# Tuning a nanobody against a CBS domain protein

The target is a CBS domain-containing protein from Pseudonocardia, possibly just one domain of it.

Target sequence: MRIIGILDQKGRTVHAVSPEARVTEAVDVLCEAAVGAVLVRDEDGKIRGILSERDIVRAFRTRGAKLADATVADIMTRNVTTCRPNDTVAGAMAVMTRGRFRHLPVMDGSQLVGLVSIGDLVKHRVREMELETGVLRDIVIAKR

Starting nanobody (VHH): EVQLVESGGGLVQAGGSLRLSCVASGITISTNSMAWYRQPPGNERDWVATISGRYGTYADSVKGRFTVSRDNAKNTLYLQMNSLEPEDTATYYCWDYNNNIWGQGTLVTVSS

A model of the two together, with the target as the first chain:
């Protein structure tokens, strides 16, 4: 299965914030949208980074209460690994596991077309296993 | 089709007020980070205000005079502009950070 199929099922909505946004603004977006990460996009449309719940937790350890005064740019992940719509789900899961990150922006050339999480990929893989099990059972029944 | 359409611009006397609207179609903007930018005649585009979640933030030049808000039921972003000055004259654009989509703009002219 390809990443584009995940986007077809989950949707292509991506949540983003400005690099200059306060961390509290980003937390509000994460909570309201019920997502684990947001992209960081500047006025030129460029992706400057990604901000995840994990980034916020890590930043809280070093900044404590002062985190409320920090900007997204201060704590975001700048070196963002991406994937393509035609990449395999298995390949994307391997990339996330190897890199120890949980979110991949999906890029078609220079265009952002979506964002997938490890949870999205796992949910799909579980659904595939359920369908495979059902097919195998049907084949066994038909062999009589 | 996805689009953002600004309206509410026009000619207003210095000290006056206007409310700009940005109506989204083809997308829902209720949880999106959205911004207002303006482009004065012959100049580059300047940031005016951003709304992310429930928070509005503002350029120093407009703080206390402008308010960004949205009405989720109408899928509309607003910019309330008070105490307008001639230097506020510009074409005003809304922008959706999530989808990287700009509106066409609405012209505001503030006469002295």
């Amino acid at each position: 299965m390809r990443i584009i199929g995940i986007l077809d099922q989950k949707g292509r909505t991506v949540h983003a914030v400005s690099p200059e946004a306060r961390v509290t603004e980003a937390v509000d977006v994460l909570c309201e949208a019920a997502v684990g990460a947001v992209l960081v996009r500047d006025e030129d449309g460029k992706i400057r980074g990604i901000l995840s719940e994990r980034d916020i937790v890590r930043a809280f350890r070093t900044r404590g209460a002062k985190l409320a005064d920090a900007t997204v740019a201060d704590i975001m992940t700048r070196n963002v690994t991406t994937c393509r719509p035609n990449d395999t789900v298995a390949g994307a899961m391997a990339v996330m596991t190897r890199g120890r990150f949980r979110h991949l922006p999906v890029m078609d050339g220079s265009q952002l077309v979506g964002l997938v999480s490890i949870g999205d990929l796992v949910k799909h893989r579980v659904r595939e296993m359920e369908l495979e099990t059902g097919v195998l059972r049907d084949i066994v029944i038909a062999k009589r | 089709e996805v689009q953002l359409v600004e309206s509410g611009g026009g000619l207003v006397q210095a000290g006056g007020s206007l409310r700009l609207s940005c109506v989204a179609s083809g997308i829902t903007i209720s949880t999106n980070s959205m911004a207002w930018y303006r482009q004065p005649p012959g100049n580059e585009r300047d940031w005016v205000a951003t709304i992310s979640g429930r928070y509005g933030t503002y350029a120093d030049s407009v703080k206390g005079r402008f308010t960004v808000s949205r009405d989720n039921a109408k899928n509309t972003l607003y910019l309330q502009m008070n105490s307008l000055e001639p230097e506020d004259t510009a074409t005003y654009y809304c922008w959706d950070y999530n989808n990287n989509i700009w509106g066409q703009g609405t012209l505001v002219t503030v006469s002295s």

The site spans target loop residues T13 to S18, E20 to R22, D42, E43 and G45, helix residues E25, D28, V29 and E32, and strand residues R41, Q111 and L112. Numbering runs sequentially along each chain, without an antibody scheme.

All structures and binding effects here are computed, and none has been measured. Each mutant carries replacements in the binder and is compared with the baseline, the best design so far.

## 1. Positions 31 and 98

Q: What follows from T to N at position 31 (CDR1) and N to G at position 98 (CDR3)?

A: The mutant is predicted to bind far worse and is dropped. Binder T31 hydrogen-bonds to target H15, while binder N98 lies against target V14 and H15 and bonds to the V14 and A16 backbone. Glycine removes that side chain and may loosen CDR3, but no reliable complex emerges to assign blame.

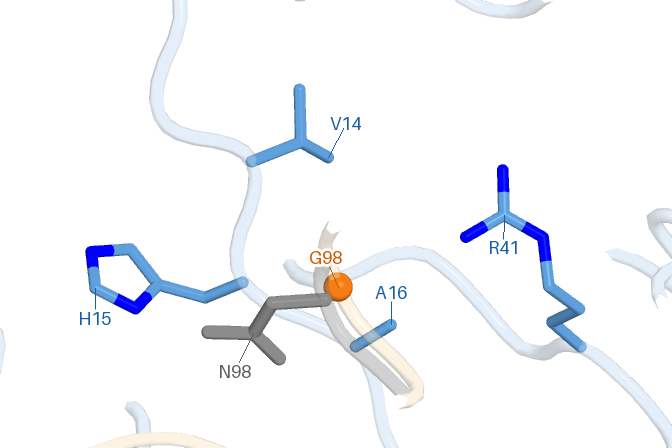
N to G at position 98 near target V14, H15, A16 and R41, with the old side chain gray, the new orange and target residues blue. These views use one predicted model apiece and draw its polar contacts as dashes; a bond that most other predictions lack is treated as absent in the text.

## 2. Positions 31 and 32

Q: How do T to R at position 31 and N to H at position 32 fare in CDR1?

A: They are expected to hurt, so the baseline stays. Binder T31 bonds to target H15, which binder N32 only grazes. Larger side chains may crowd this spot, though the mutant's placement is uncertain.

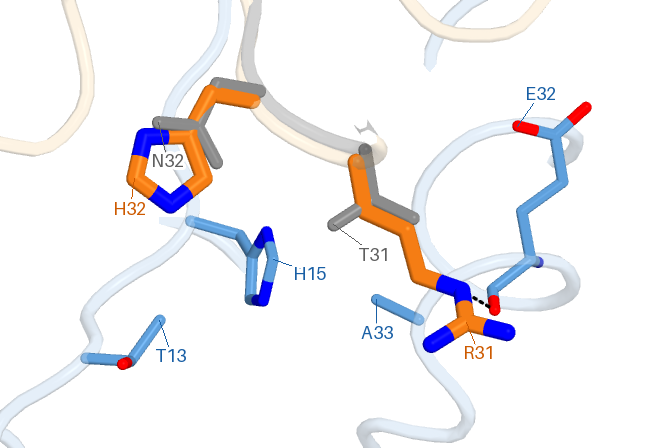
T to R at position 31 and N to H at position 32, near target T13, H15, E32 and A33.

## 3. Position 98

Q: What does N to I at position 98 do?

A: It is predicted to be beneficial and becomes the baseline. Isoleucine gives up asparagine's hydrogen bonds but rests on target V14, plausibly a good hydrophobic match. The binder also shifts: its T31 meets target T13, and its S33 gains a bond to the V14 backbone and packing on A16. Binder R54 loses its contacts with target D28, including a salt bridge.

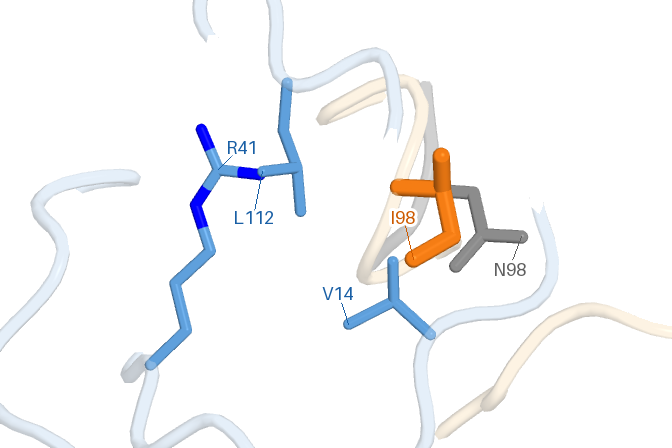
N to I at position 98 near target V14, R41 and L112, with the old binder overlaid on the new pose.

## 4. Positions 31 and 98

Q: What about T to N at position 31 with I to V at position 98?

A: This mutant is predicted to bind better, and both replacements carry forward. Binder V98 keeps target V14, adds L112, and forms backbone hydrogen bonds to R41 and Q111. Binder N31 merely brushes target T13, where threonine packed. The smaller valine may seat CDR3 more closely, though its effect is not isolated.

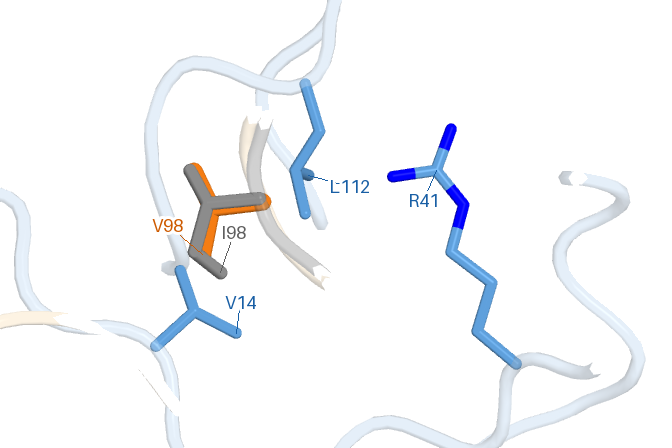
I to V at position 98 near target V14, R41 and L112.

## 5. Positions 58 and 99

Q: How does the binder take Y to K at position 58 (CDR2) and N to L at position 99 (CDR3)?

A: The pair is predicted to be strongly deleterious and is discarded. Binder Y58 bonds to target E25 through its backbone, and binder N99 hardly reaches target Q111. These contacts do not explain why the mutant finds no dependable pose.

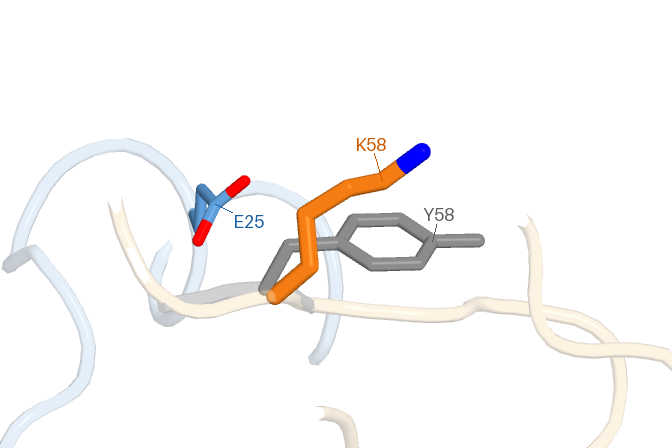
Y to K at position 58 near target E25, overlaid on the baseline pose.

## 6. Position 97

Q: What is the effect of Y to D at position 97 in CDR3?

A: Predicted binding is much worse, and tyrosine stays. Binder Y97 lies across target A16, V17 and R41, bonds to the S18 backbone, and uses its own backbone to bond to R41. Short, charged aspartate probably cannot cover that surface, and no convincing complex forms.

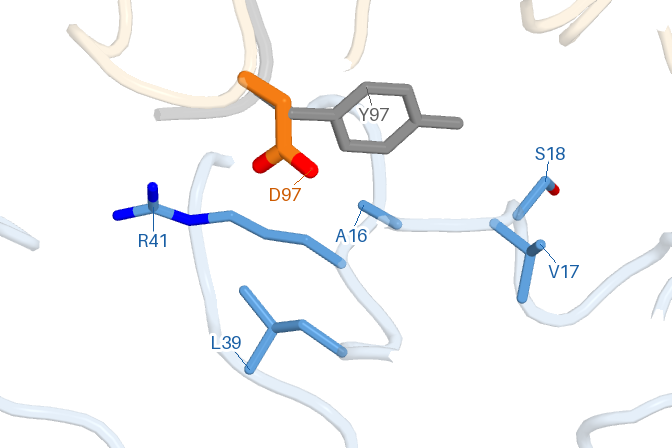
Y to D at position 97 near target A16, V17, S18 and R41, overlaid on the baseline pose.

## 7. Positions 55 and 58

Q: What comes of Y to V at position 55 and Y to F at position 58, both in CDR2?

A: Together they are expected to help, giving a new baseline. Binder V55 loses tyrosine's hydrogen bond to target D28 but still packs against D28, V29 and E32, so a compact side chain may fit this helix better. Binder F58 keeps the backbone bond to target E25. The gain comes despite binder K63 approaching the like-charged target R22.

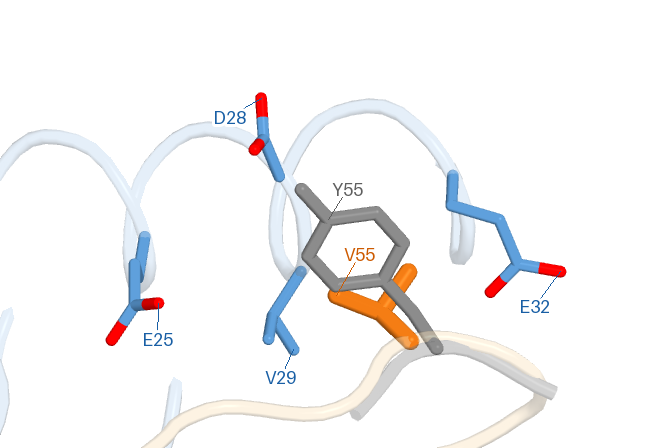
Y to V at position 55 near target E25, D28, V29 and E32.

## 8. Positions 55 and 98

Q: Where do V to Y at position 55 and V to F at position 98 lead?

A: The mutant is predicted to bind far worse, so both valines remain. Binder Y55 bonds to target E32 but leaves D28 and V29. Binder F98 touches target V14, L112 and V113 but loses the backbone bond to Q111. Binder Y37 also loses its bond to the target E43 backbone. Either ring could be displacing the binder.

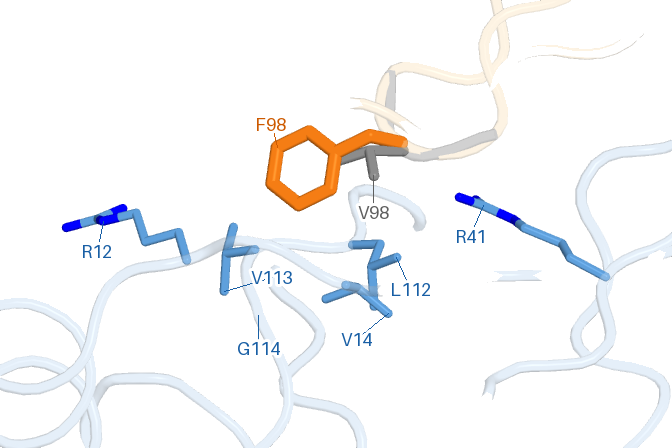
V to F at position 98 near target V14, R41, L112 and V113.

## 9. Positions 53 and 99

Q: What happens with G to Q at position 53 (CDR2) and N to T at position 99?

A: The pair is predicted to be neutral and is not kept. Binder Q53 packs against target H15, E32 and A33, whereas glycine only skimmed H15. Binder T99, like asparagine, scarcely meets target Q111. Extra contact need not improve a design.

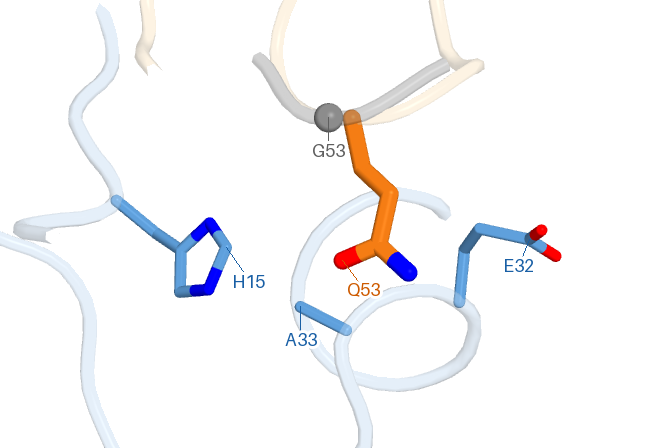
G to Q at position 53 near target H15, E32 and A33.

## 10. Positions 33 and 52

Q: How do S to R at position 33 (CDR1) and S to K at position 52 (CDR2) perform?

A: They are expected to hurt badly, and both serines stay. Binder S33 bonds to the backbone of target V14 and A16, while binder S52 bonds to the A16 backbone and touches V29. Long, charged side chains probably lack room so near the target's main chain, and the mutant cannot be placed reliably.

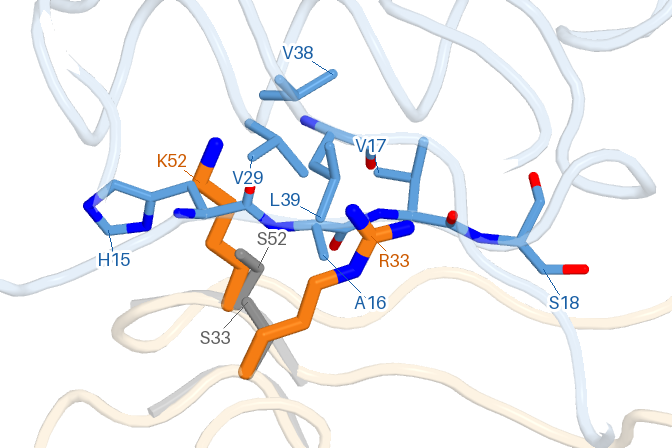
S to R at position 33 and S to K at position 52 near target H15, A16 and V29, overlaid on the baseline pose.

## 11. Position 33

Q: What about S to I at position 33 alone?

A: This replacement is predicted to be highly deleterious, leaving the baseline unchanged. Isoleucine lacks the hydroxyl that serine offers to the backbone of target V14 and A16, and its bulk may obstruct the approach. No credible pose results.

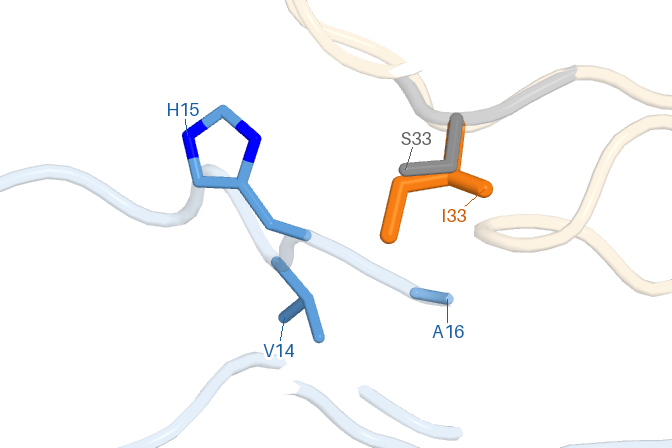
S to I at position 33 near target V14, H15 and A16, overlaid on the baseline pose.

## 12. Position 55

Q: What does V to Y at position 55 do by itself?

A: The mutant is predicted to bind much worse, so valine stays. Binder Y55 touches the same target D28, V29 and E32 and even adds a hydrogen bond to D28. The contacts do not explain the loss, though bulk may. This points to valine as the source of mutant 7's gain and means mutant 8 cannot establish that F98 is harmful.

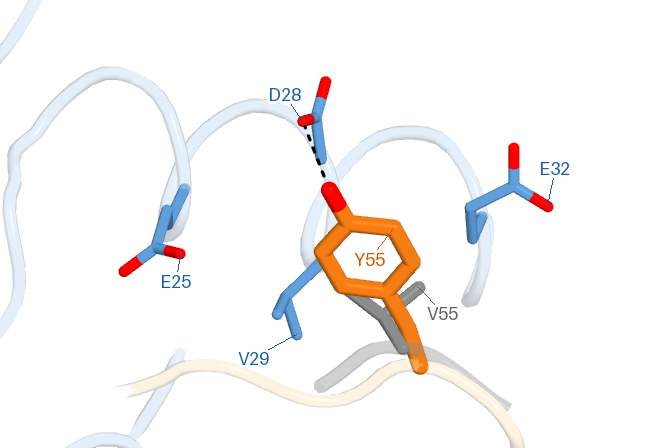
V to Y at position 55 near target E25, D28, V29 and E32.

## 13. Positions 52 and 95

Q: What results from S to G at position 52 and W to G at position 95 (CDR3)?

A: A large drop in binding is predicted, and neither is kept. The replacements remove binder S52's hydroxyl from the target A16 backbone and binder W95's ring from target R41 and D42. Either loss could explain the lack of a trustworthy complex.

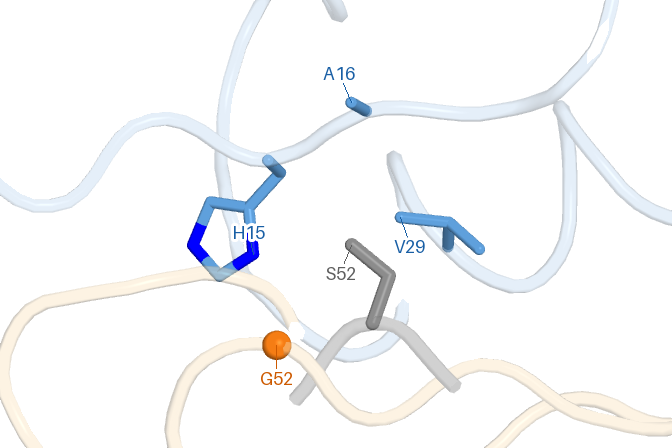
S to G at position 52 near target H15, A16 and V29.

## 14. Position 58

Q: How does F to Y at position 58 compare?

A: It is predicted to be neutral, and the baseline keeps phenylalanine. Both residues bond to target E25 through the binder's backbone, which probably explains why the hydroxyl matters little.

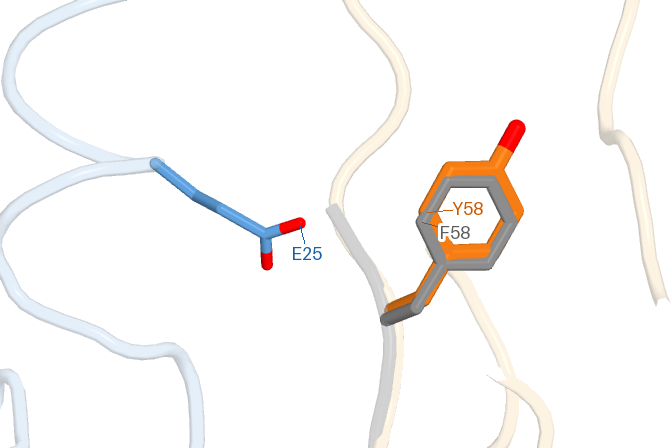
F to Y at position 58 near target E25.

## 15. Positions 31 and 100

Q: What follows from N to M at position 31 and N to E at position 100 (CDR3)?

A: The pair is expected to hurt greatly and is set aside. Binder M31 packs on target T13 and binder E100 forms a salt bridge with target R41, where the asparagines made only glancing contact. However, binder V98 loses its backbone bond to R41. That may outweigh the gains, though neither replacement is tested alone.

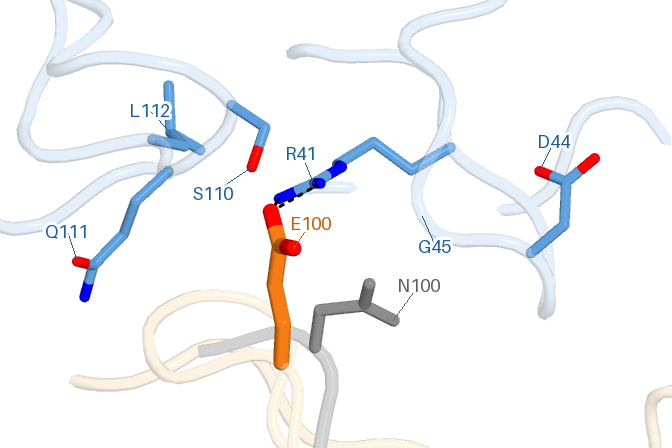
N to E at position 100 near target R41, D44 and G45.

## 16. Position 95

Q: What is the effect of W to F at position 95?

A: Predicted binding is worse, so tryptophan remains. Binder W95 rests on target R41 and D42, whereas phenylalanine just grazes D42 and E43. Binder Y97 gains target D42 but loses V17 and the S18 bond, suggesting that the larger ring helps position its neighbour.

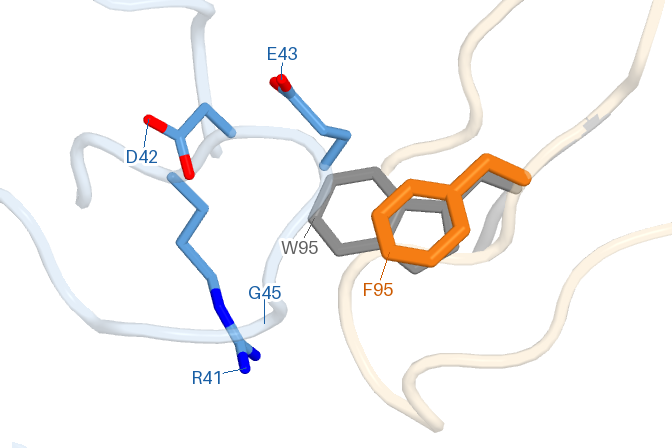
W to F at position 95 near target R41, D42 and E43.

## 17. Positions 50 and 97

Q: How do T to L at position 50 (CDR2) and Y to E at position 97 fare?

A: The mutant is predicted to bind far worse and is dropped, with no reliable pose. Binder T50 only lightly touches target A16 and S18. Glutamate removes binder Y97's ring from target A16, V17 and R41, echoing mutant 6, although leucine may contribute too.

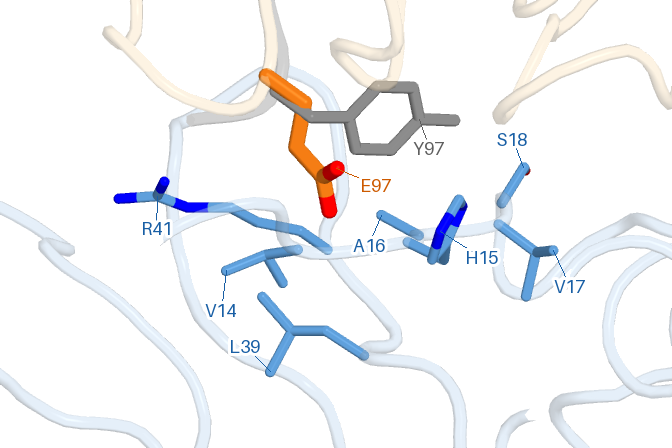
Y to E at position 97 near target A16, V17, S18 and R41, overlaid on the baseline pose.

## What this target wants

The best design is mutant 7, which differs from the start by N31, V55, F58 and V98. It is predicted to bind far better, with a confidently modelled interface.

Final sequence: EVQLVESGGGLVQAGGSLRLSCVASGITISNNSMAWYRQPPGNERDWVATISGRVGTFADSVKGRFTVSRDNAKNTLYLQMNSLEPEDTATYYCWDYVNNIWGQGTLVTVSS

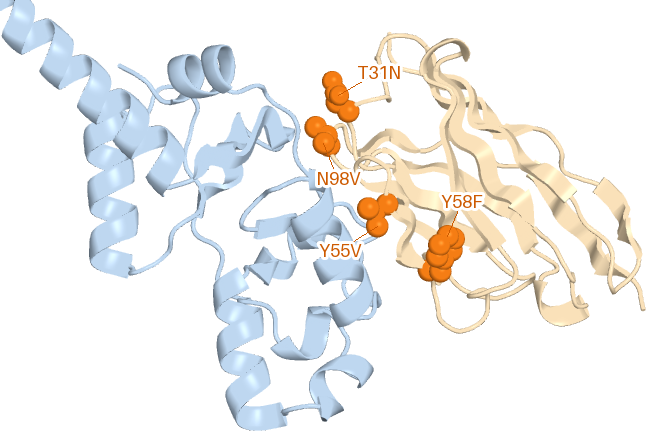
The final complex, with the target pale blue, the binder pale orange and side chains that differ from the start as orange spheres.

The predictions favor small hydroxyl side chains at binder position 33 and, less certainly, 52, bonding to the target backbone at V14 and A16. In CDR3 they favor large aromatics, W95 against target R41 and D42 and Y97 across A16, V17 and R41. Position 98 suits a branched hydrophobic residue near target V14 and L112, with backbone bonds to R41 and Q111. Against the target helix, valine is favored at binder position 55, while 58 accepts either F or Y.

The framework also contributes, although no mutant tests it: binder Y37 and W102 meet target E43, W47 covers S18, E20 and A21, and D60 and K63 form salt bridges with R22 and E25 respectively.

The predictions argue against bulk at binder position 33, tyrosine at 55, a smaller side chain at 95 and acidic residues at 97. They also caution against adding a salt bridge or hydrogen bond at the expense of the existing fit.